The site on this target, a DUF6415 family natural product biosynthesis protein from Streptomyces celluloflavus, posed a problem of mixed chemistry. Its helices and loops set a few nonpolar side chains among arginines, glutamines and exposed backbone. A binder had to cover the nonpolar surface while offering partners to the polar groups that it cut off from water.

Target sequence: MSSLAFLPRPDPAKQPVDVATVQRTIDQGRGLRDLPLTMDSLADLERLLRGHITLLLPHAHAATERLPHDSAARHVHISRTEAIERQAEQGLGEGTLSAHVQVAQLARDCQWLLERHQGTEALVRSG

Starting minibinder, 70 residues: MARGKLRELKRRLRKPRRSGPSMAQARRLVRRYKEAVETGAFGPRVLDFLLPELQRVVRAAERAERRARA

Structure prediction before any mutation:
């Protein structure tokens, strides 16, 4: 199985991000929708939002690496991405109320990551 | 005006409780949070700060309710 080690592997920080799809999932998870949410719908949203967070985290880590060492901005980004990772692992909880709050938490975290990604792409393009 | 509502929500979320939060209290706080999101009452930094506190309260209330049933 050593032949797999010779194949180029994709850089996760260069994986494309479908911003419109990610934003749509975020909007569904914020609890701004008037539609009833079942536990099945909440689990689907959790899965989708966790997938988006997994996609975006390498982009956020790469952006953090470009910040000056020992800068306050770098510390804030590291702290926030670590908190996002911990929150994503918590699951829906024991009832429908915690499930709604968990999905809202994932949506807010995903939004933060998406905005950082969009800001980084604008900066790289201009720079 | 929006700042008064934010300060009150922060106070309720951070208030220590001897027996932990009830489910009634947790439902009220979630409703207030959702209203703040829907009305645009708080900025995104504030909402990001409040949401982990809300999650802590809700999970504690659900655990306490489960223990009371046992």
């Amino acid at each position: 199985m050593s032949s797999l080690a010779f194949l180029p592997r994709p850089d996760p920080a260069k994986q494309p991000v479908d911003v419109a799809t990610v934003q749509r999932t975020i909007d569904q998870g914020r609890g701004l929708r008037d539609l009833p949410l079942t536990m099945d719908s909440l689990a689907d949203l959790e899965r989708l939002l966790r997938g988006h967070i997994t996609l975006l985290l390498p982009h956020a880590h790469a952006a953090t690496e470009r910040l000056p060492h020992d800068s306050a901005a770098r510390h804030v980004h590291i702290s926030r991405t670590e908190a996002i990772e911990r929150q994503a692992e918590q699951g829906l909880g024991e009832g429908t109320l915690s499930a709604h709050v968990q999905v809202a938490q994932l949506a807010r975290d995903c939004q933060w990551l998406l905005e950082r990604h969009q800001g980084t792409e604008a900066l790289v393009r201009s720079g | 005006m929006a700042r008064g509502k934010l300060r009150e929500l922060k106070r309720r979320l951070r208030k220590p409780r001897r027996s932990g939060p009830s489910m009634a209290q947790a439902r009220r706080l979630v409703r207030r949070y959702k209203e703040a999101v829907e009305t645009g009452a708080f900025g995104p930094r504030v909402l990001d700060f409040l949401l982990p506190e809300l999650q802590r309260v809700v999970r504690a209330a659900e655990r306490a309710e489960r223990r009371a049933r046992a």

All structures and binding changes were computed rather than measured, each outcome reflecting how a structure prediction model rated the variant's interface. Every substitution was made in the binder, on the best design so far, called the current lead.

## Variant 1: M23L

M23L raised predicted affinity and was carried forward. In binder helix 2, leucine lay against target L97 just as methionine had. The gain may have come from adjustments elsewhere: binder R27 reached target L97, and binder Y33 and K34 formed hydrogen bonds to target Q105 and H100, although helix 3 gave up some packing.

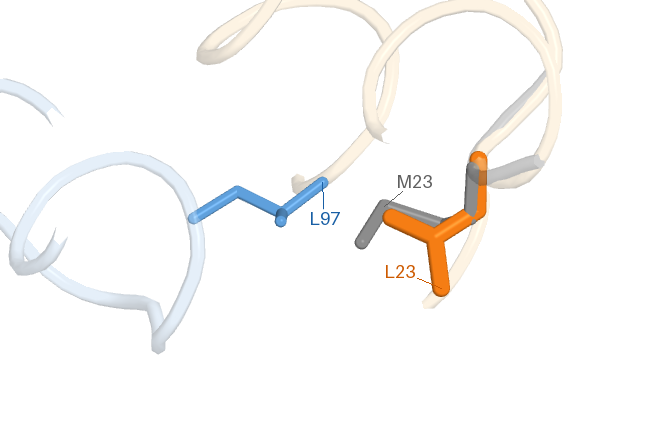
M23L beside target L97, with the old binder laid onto the new pose, the old side chain gray, the new one orange and the target blue. Each close-up shows one of several predicted models, with close polar atoms joined by dashes; the discussion ignores those that don't recur across predictions.

## Variant 2: K34R, E38Q

With K34R and E38Q, predicted affinity was far lower. In helix 2, arginine kept the lysine's contacts with target L32 and L35 but lost H100 and A104, while neutral glutamine could not maintain the glutamate's salt bridge to target R33. Either substitution could have been responsible.

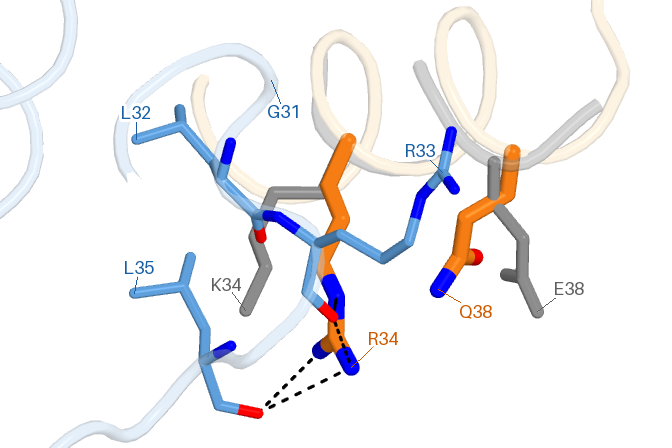
K34R and E38Q with target L32, R33 and L35, the old binder laid onto the new pose.

## Variant 3: P44N, E62L

Pairing P44N with E62L lowered predicted affinity sharply. In helix 3 of the current lead, the P44 backbone hydrogen-bonded to target R108, while E62 bonded to the backbone of target T96, L97 and S98 and to the S98 side chain. Leucine's side chain cannot make such bonds, a plausible cause, but the variant could not be placed reliably on the target.

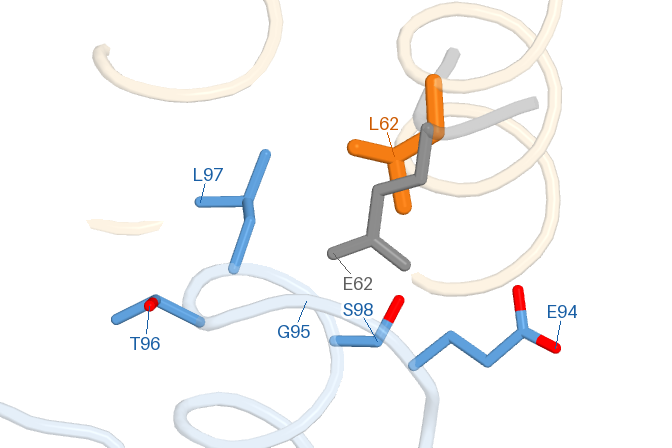
E62L beside target residues E94 to S98.

## Variant 4: K34D, P44F

Predicted affinity was higher with K34D and P44F, and both entered the current lead. Reversing the charge took position 34 away from target L32, L35 and H100 and into a salt bridge with target R108. Phenylalanine exchanged the proline's backbone bond to that arginine for packing against target R80 and W112, and binder D48 gained a salt bridge to target R80. An acid and an aromatic ring both seemed suited to this arginine-rich surface, though their contributions were not separated.

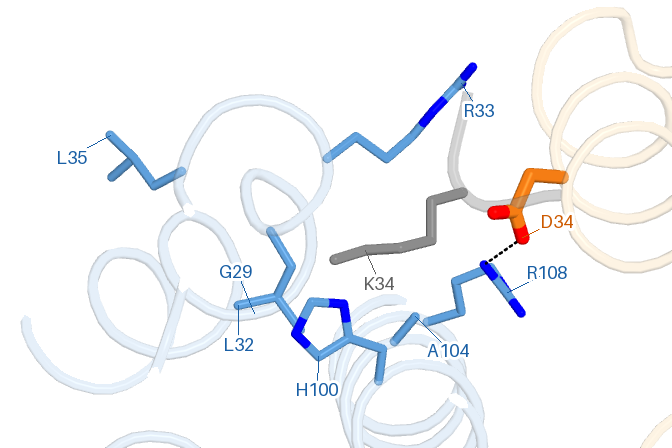
K34D among target L32, L35, H100, A104 and R108.

## Variant 5: D48E, R59K

D48E and R59K left predicted affinity about the same, so the current lead stayed. In helix 3, the longer acid switched its salt bridge from target R80 to R86, and lysine lost the arginine's hydrogen bonds to target Q90 and the G91 backbone. New contacts, including a salt bridge from binder E38 to target R30, may have compensated.

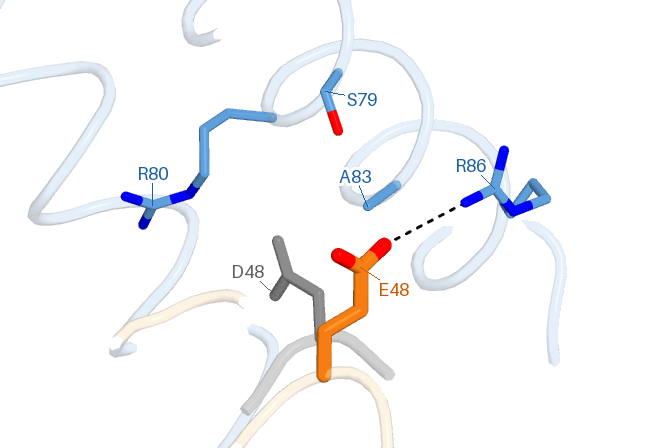
D48E with target S79, R80, A83 and R86.

## Variant 6: A26S, F44Y, E62L

Together, A26S, F44Y and E62L gave much lower predicted affinity. No dependable pose emerged, so the new contacts were unknown. Two substitutions merely added hydroxyl groups, whereas E62L removed the carboxylate that bonded to the backbone of target G95, L97 and S98, making it the likeliest cause.

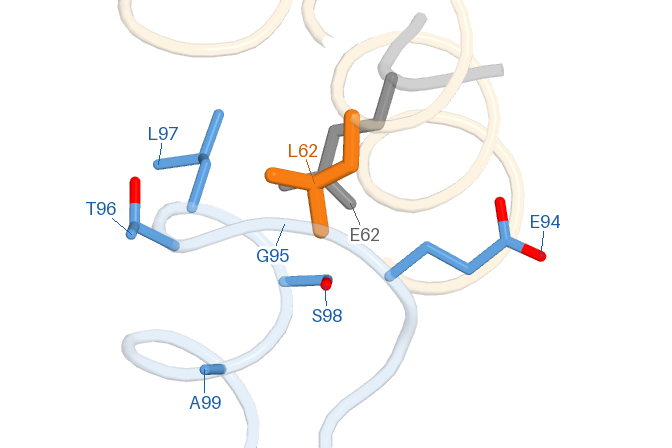
E62L near target E94 to A99, with the variant laid onto the earlier design's pose.

## Variant 7: D34K, V37D, E62Y

Predicted affinity fell steeply with D34K, V37D and E62Y. The binder shifted, and target R108 lost both its salt bridge with position 34 and its packing with position 37. Tyrosine lay across target E94, G95, L97 and S98 and still bonded to the L97 backbone, but lacked the glutamate's other hydrogen bonds. Disruption at both ends of the interface probably contributed.

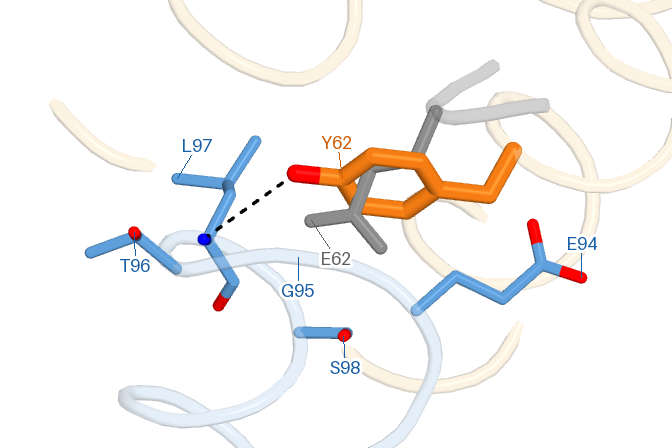
E62Y beside target residues E94 to S98.

## Variant 8: L23Y

L23Y alone lowered predicted affinity. Leucine only grazed target L97 in the current lead; tyrosine found no lasting contact, and the binder adopted a different pose. The bulkier ring may have been hard to accommodate, since so slight a lost contact explained little.

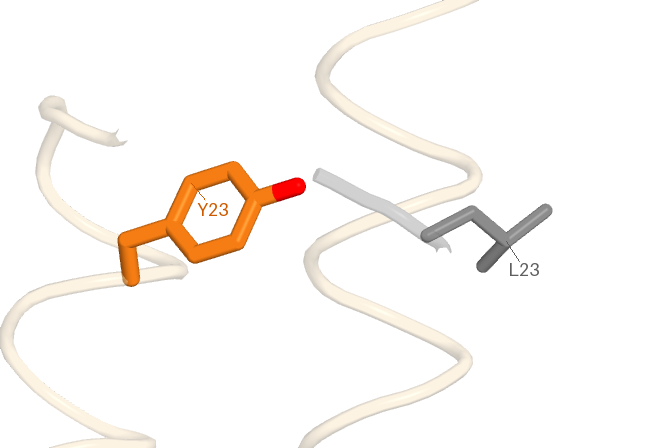
L23Y, with the old binder laid onto the new pose and no target residue near enough to draw.

## Variant 9: E62R, R66I

The combination of E62R and R66I had far lower predicted affinity. Its placement was uncertain, but both substitutions removed complementary chemistry from helix 3. Arginine at 62 offered hydrogen-bond donors where glutamate had offered acceptors, and isoleucine at 66 could not form the salt bridge to target E94.

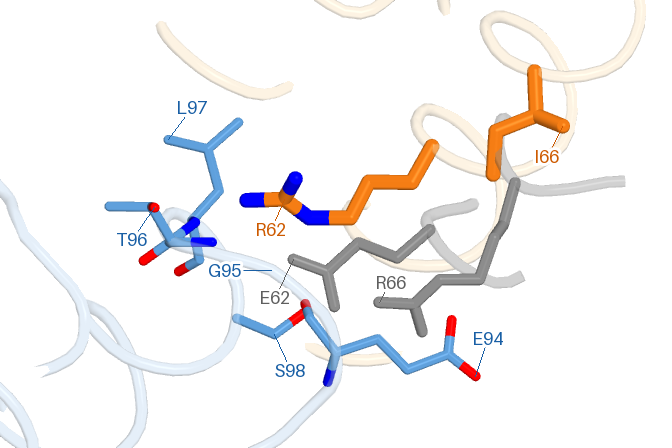
E62R and R66I with target residues E94 to S98.

## Variant 10: D48E

On its own, D48E left predicted affinity essentially unchanged and was not retained. The acid again traded target R80 for R86, and the packing against target A83 disappeared. With alternative arginines nearby, this position apparently tolerated either length of acidic side chain.

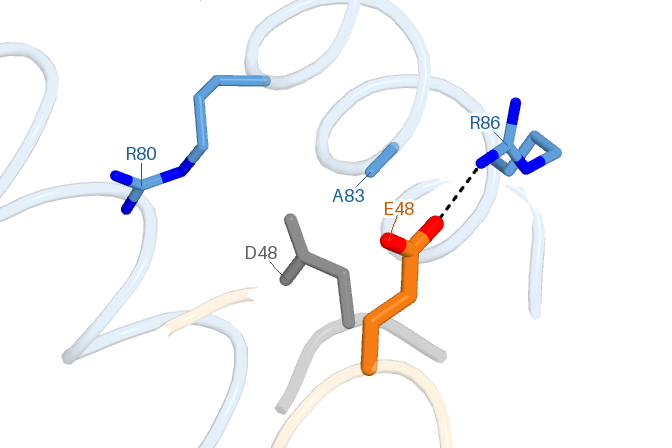
D48E with target R80, A83 and R86.

## Variant 11: E38K, E62F

A large drop in predicted affinity followed E38K and E62F. Lysine put a positive charge where glutamate had paired with target R33, and phenylalanine could not replace the hydrogen bonds around target S98. Both explanations remained inferences, because the modelled complex was unreliable.

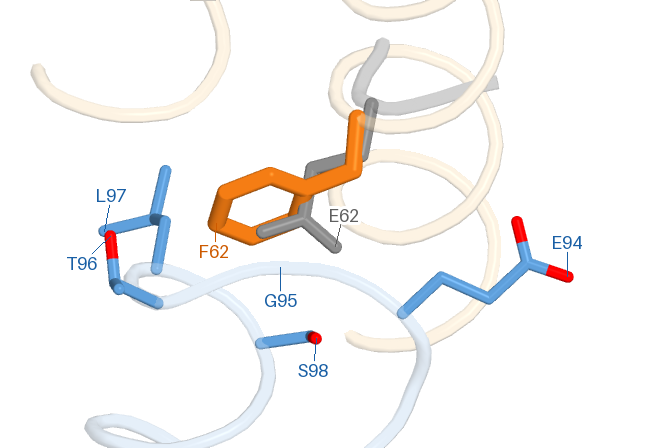
E62F near target E94 to S98, with the variant laid onto the earlier design's pose.

## Variant 12: E8R, P52A, R59K

E8R, P52A and R59K together gave higher predicted affinity, and all three were kept. Neither position 8, in helix 1, nor position 52, in helix 3, contacted the target consistently before or after, while K59 gave up the arginine's hydrogen bonds to target Q90 and G91. Binder F44 left target W112 for S79 and A83, and binder D48 exchanged target R80 for R86.

These contacts did not clearly explain the gain. Replacing proline may have steadied helix 3, since alanine can donate the backbone hydrogen bond that proline cannot, but P52A was never tested alone.

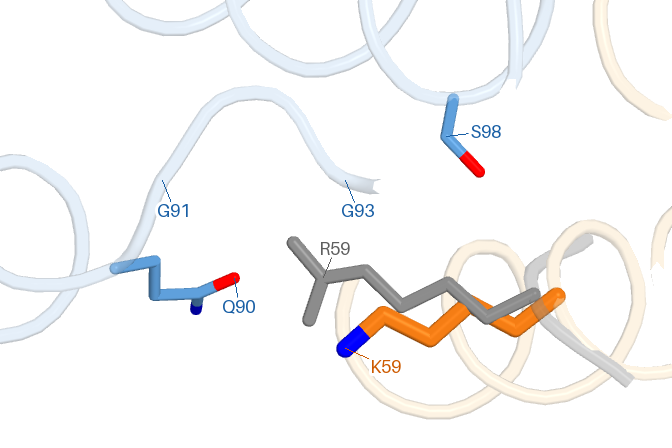
R59K with target Q90, G91, G93 and S98.

## Variant 13: R27L

Predicted affinity was much lower after R27L. The arginine in helix 2 had rested against target L97, which the shorter leucine scarcely reached. The salt bridge from binder D34 to target R108 also vanished, with binder D48 taking over that partner. Reach seemed to matter more than hydrophobicity here; arginine's long aliphatic stem can itself serve as a packing surface.

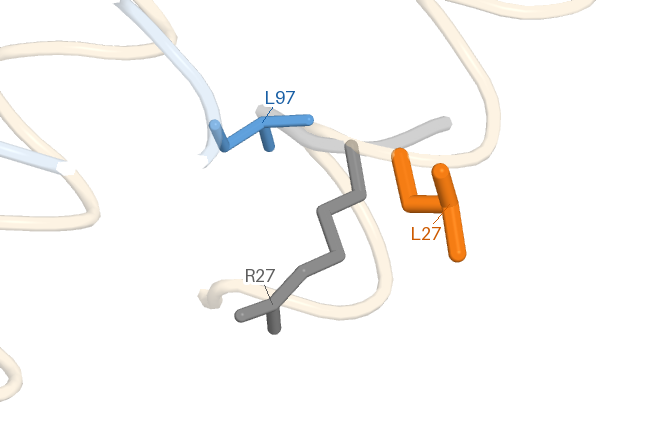
R27L beside target L97.

## Variant 14: L54I, Q55L, E62R

L54I, Q55L and E62R lowered predicted affinity greatly, leaving no trustworthy pose. Binder L54 had only brushed target V101, but binder Q55 had packed against it while hydrogen-bonding to target Q87 and Q90. Removing that amide along with the E62 carboxylate probably deprived helix 3 of much of its polar attachment.

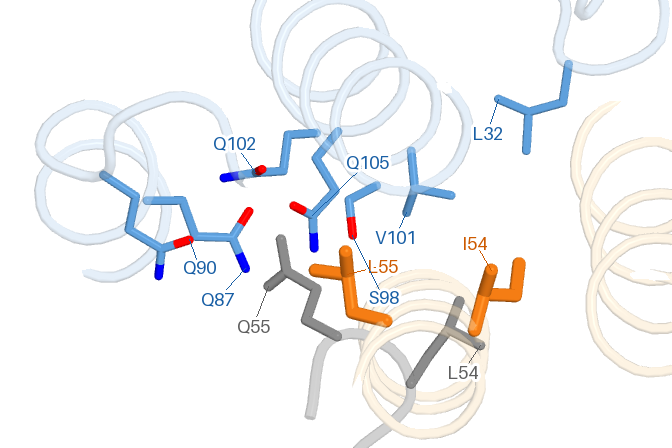
Q55L and L54I with target Q87, Q90, V101, Q102 and Q105.

## Variant 15: A26E

The single substitution A26E made predicted affinity far lower. Alanine had sat at the fringe of target L97, whereas glutamate made no stable contact and the binder docked differently. A larger, charged group may have been costly beside this nonpolar patch.

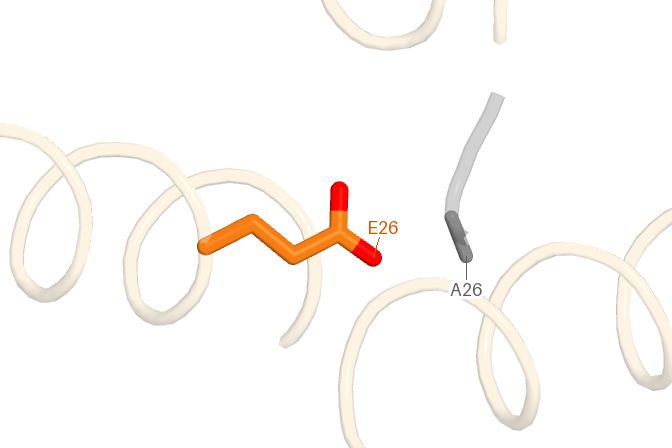
A26E, with the old binder laid onto the new pose and no target residue close enough to show.

## Variant 16: A26M, F44Y, L51E

With A26M, F44Y and L51E, predicted affinity was lower. Methionine, like alanine, hardly met target L97. Tyrosine formed hydrogen bonds to target Q87 and D109, and glutamate kept the leucine's packing against target Q105 while adding a salt bridge to target R108. However, the pose shifted: binder D34 lost target R108, and binder Q55 lost its bonds to target Q87 and Q90. The new polar groups may have competed for partners that were already well served.

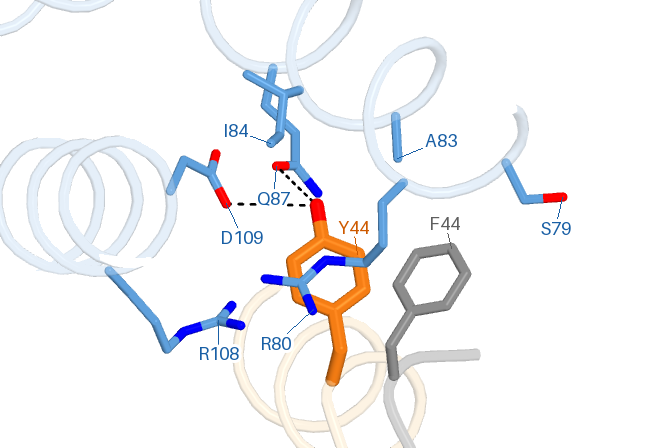
F44Y among target R80, A83, Q87, R108 and D109.

## Variant 17: A26F, F44H, L54Y

A26F, F44H and L54Y brought a steep fall in predicted affinity, and the binder's position became uncertain. Large rings at 26 and 54 may have crowded the region around target L97 and V101. The more polar histidine may also have been a poor substitute for phenylalanine against target S79, R80 and A83.

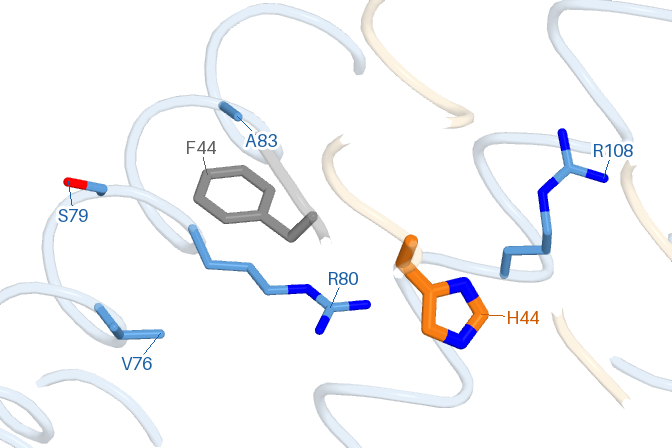
F44H near target S79, R80 and A83, with the variant laid onto the earlier design's pose.

## Variant 18: K59G

Predicted affinity held about level with K59G, and the current lead was retained. Lysine and glycine alike made only marginal contact with target S98, so there was apparently little to lose. Binder E62 and R66 gained hydrogen bonds to the target backbone, without a clear net benefit.

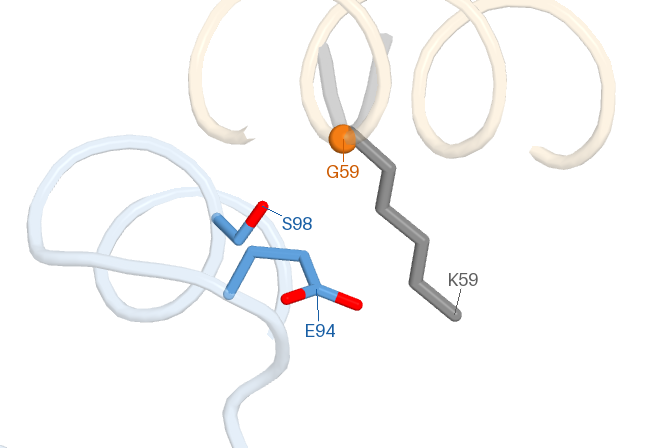
K59G with target E94 and S98.

## Variant 19: R27W, E62L

R27W with E62L produced far lower predicted affinity, and no credible pose was found. The pair replaced the arginine that lay against target L97 and the glutamate that bonded to the backbone of target L97 and S98. Earlier variants suggested that either position could have contributed.

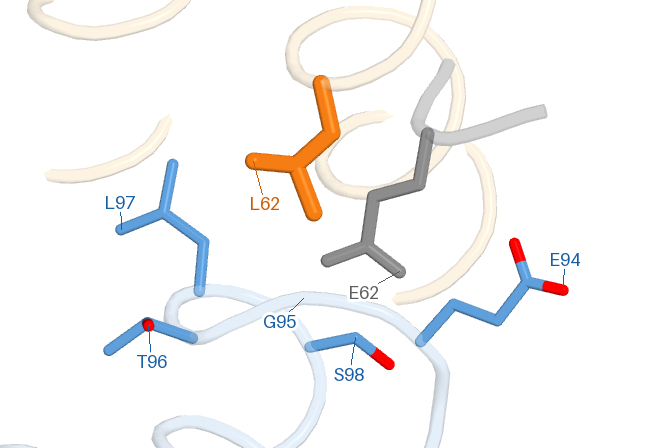
E62L beside target residues E94 to S98.

## The final design and its interface

The best design overall was variant 12, carrying E8R, M23L, K34D, P44F, P52A and R59K. Its predicted affinity was far higher than that of the starting design, and its interface was modelled with confidence.

Final sequence: MARGKLRRLKRRLRKPRRSGPSLAQARRLVRRYDEAVETGAFGFRVLDFLLAELQRVVKAAERAERRARA

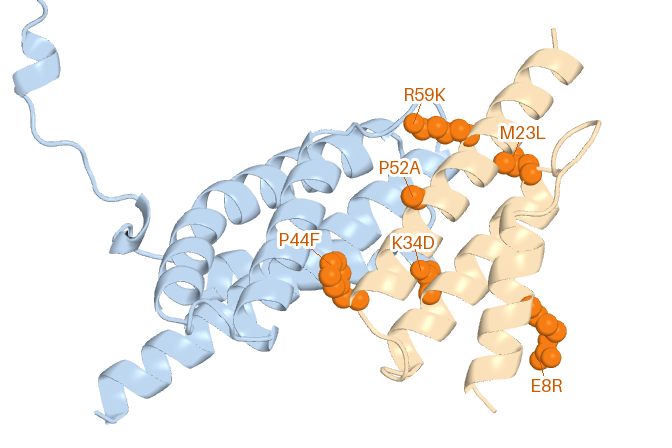
The whole final complex, with the target pale blue, the binder pale orange and the side chains that differ from the start as orange spheres.

The predictions favored a binder whose helices 2 and 3 surrounded a small nonpolar patch with matched polar contacts. Binder R27, V30 and V58 covered target L97, with V30 also meeting target V101, and binder L51 lay against target Q105. Near the patch, arginine was preferred to leucine at 27, leucine to methionine or tyrosine at 23, and alanine to glutamate at 26.

At one end, the predictions favored glutamate at 62, bonding to the target backbone and the S98 side chain, with binder R66 pairing with target E94 nearby. Every variant that replaced E62 fared far worse, although each carried other substitutions too. Along the arginine-rich surface, the favored arrangement placed binder D34 and V37 against target R108, an acid of either length at 48, and a nonpolar ring at 44 against target S79, R80 and A83. Between these regions, the amide of binder Q55 bonded to target Q87 and Q90.

Position 59 was tolerant, and a helix-forming residue at 52 may have helped. The predictions argued against replacing the acid at 62 with a hydrophobic, aromatic or basic residue, adding bulk or charge at 26, and introducing polar groups that could displace existing pairs.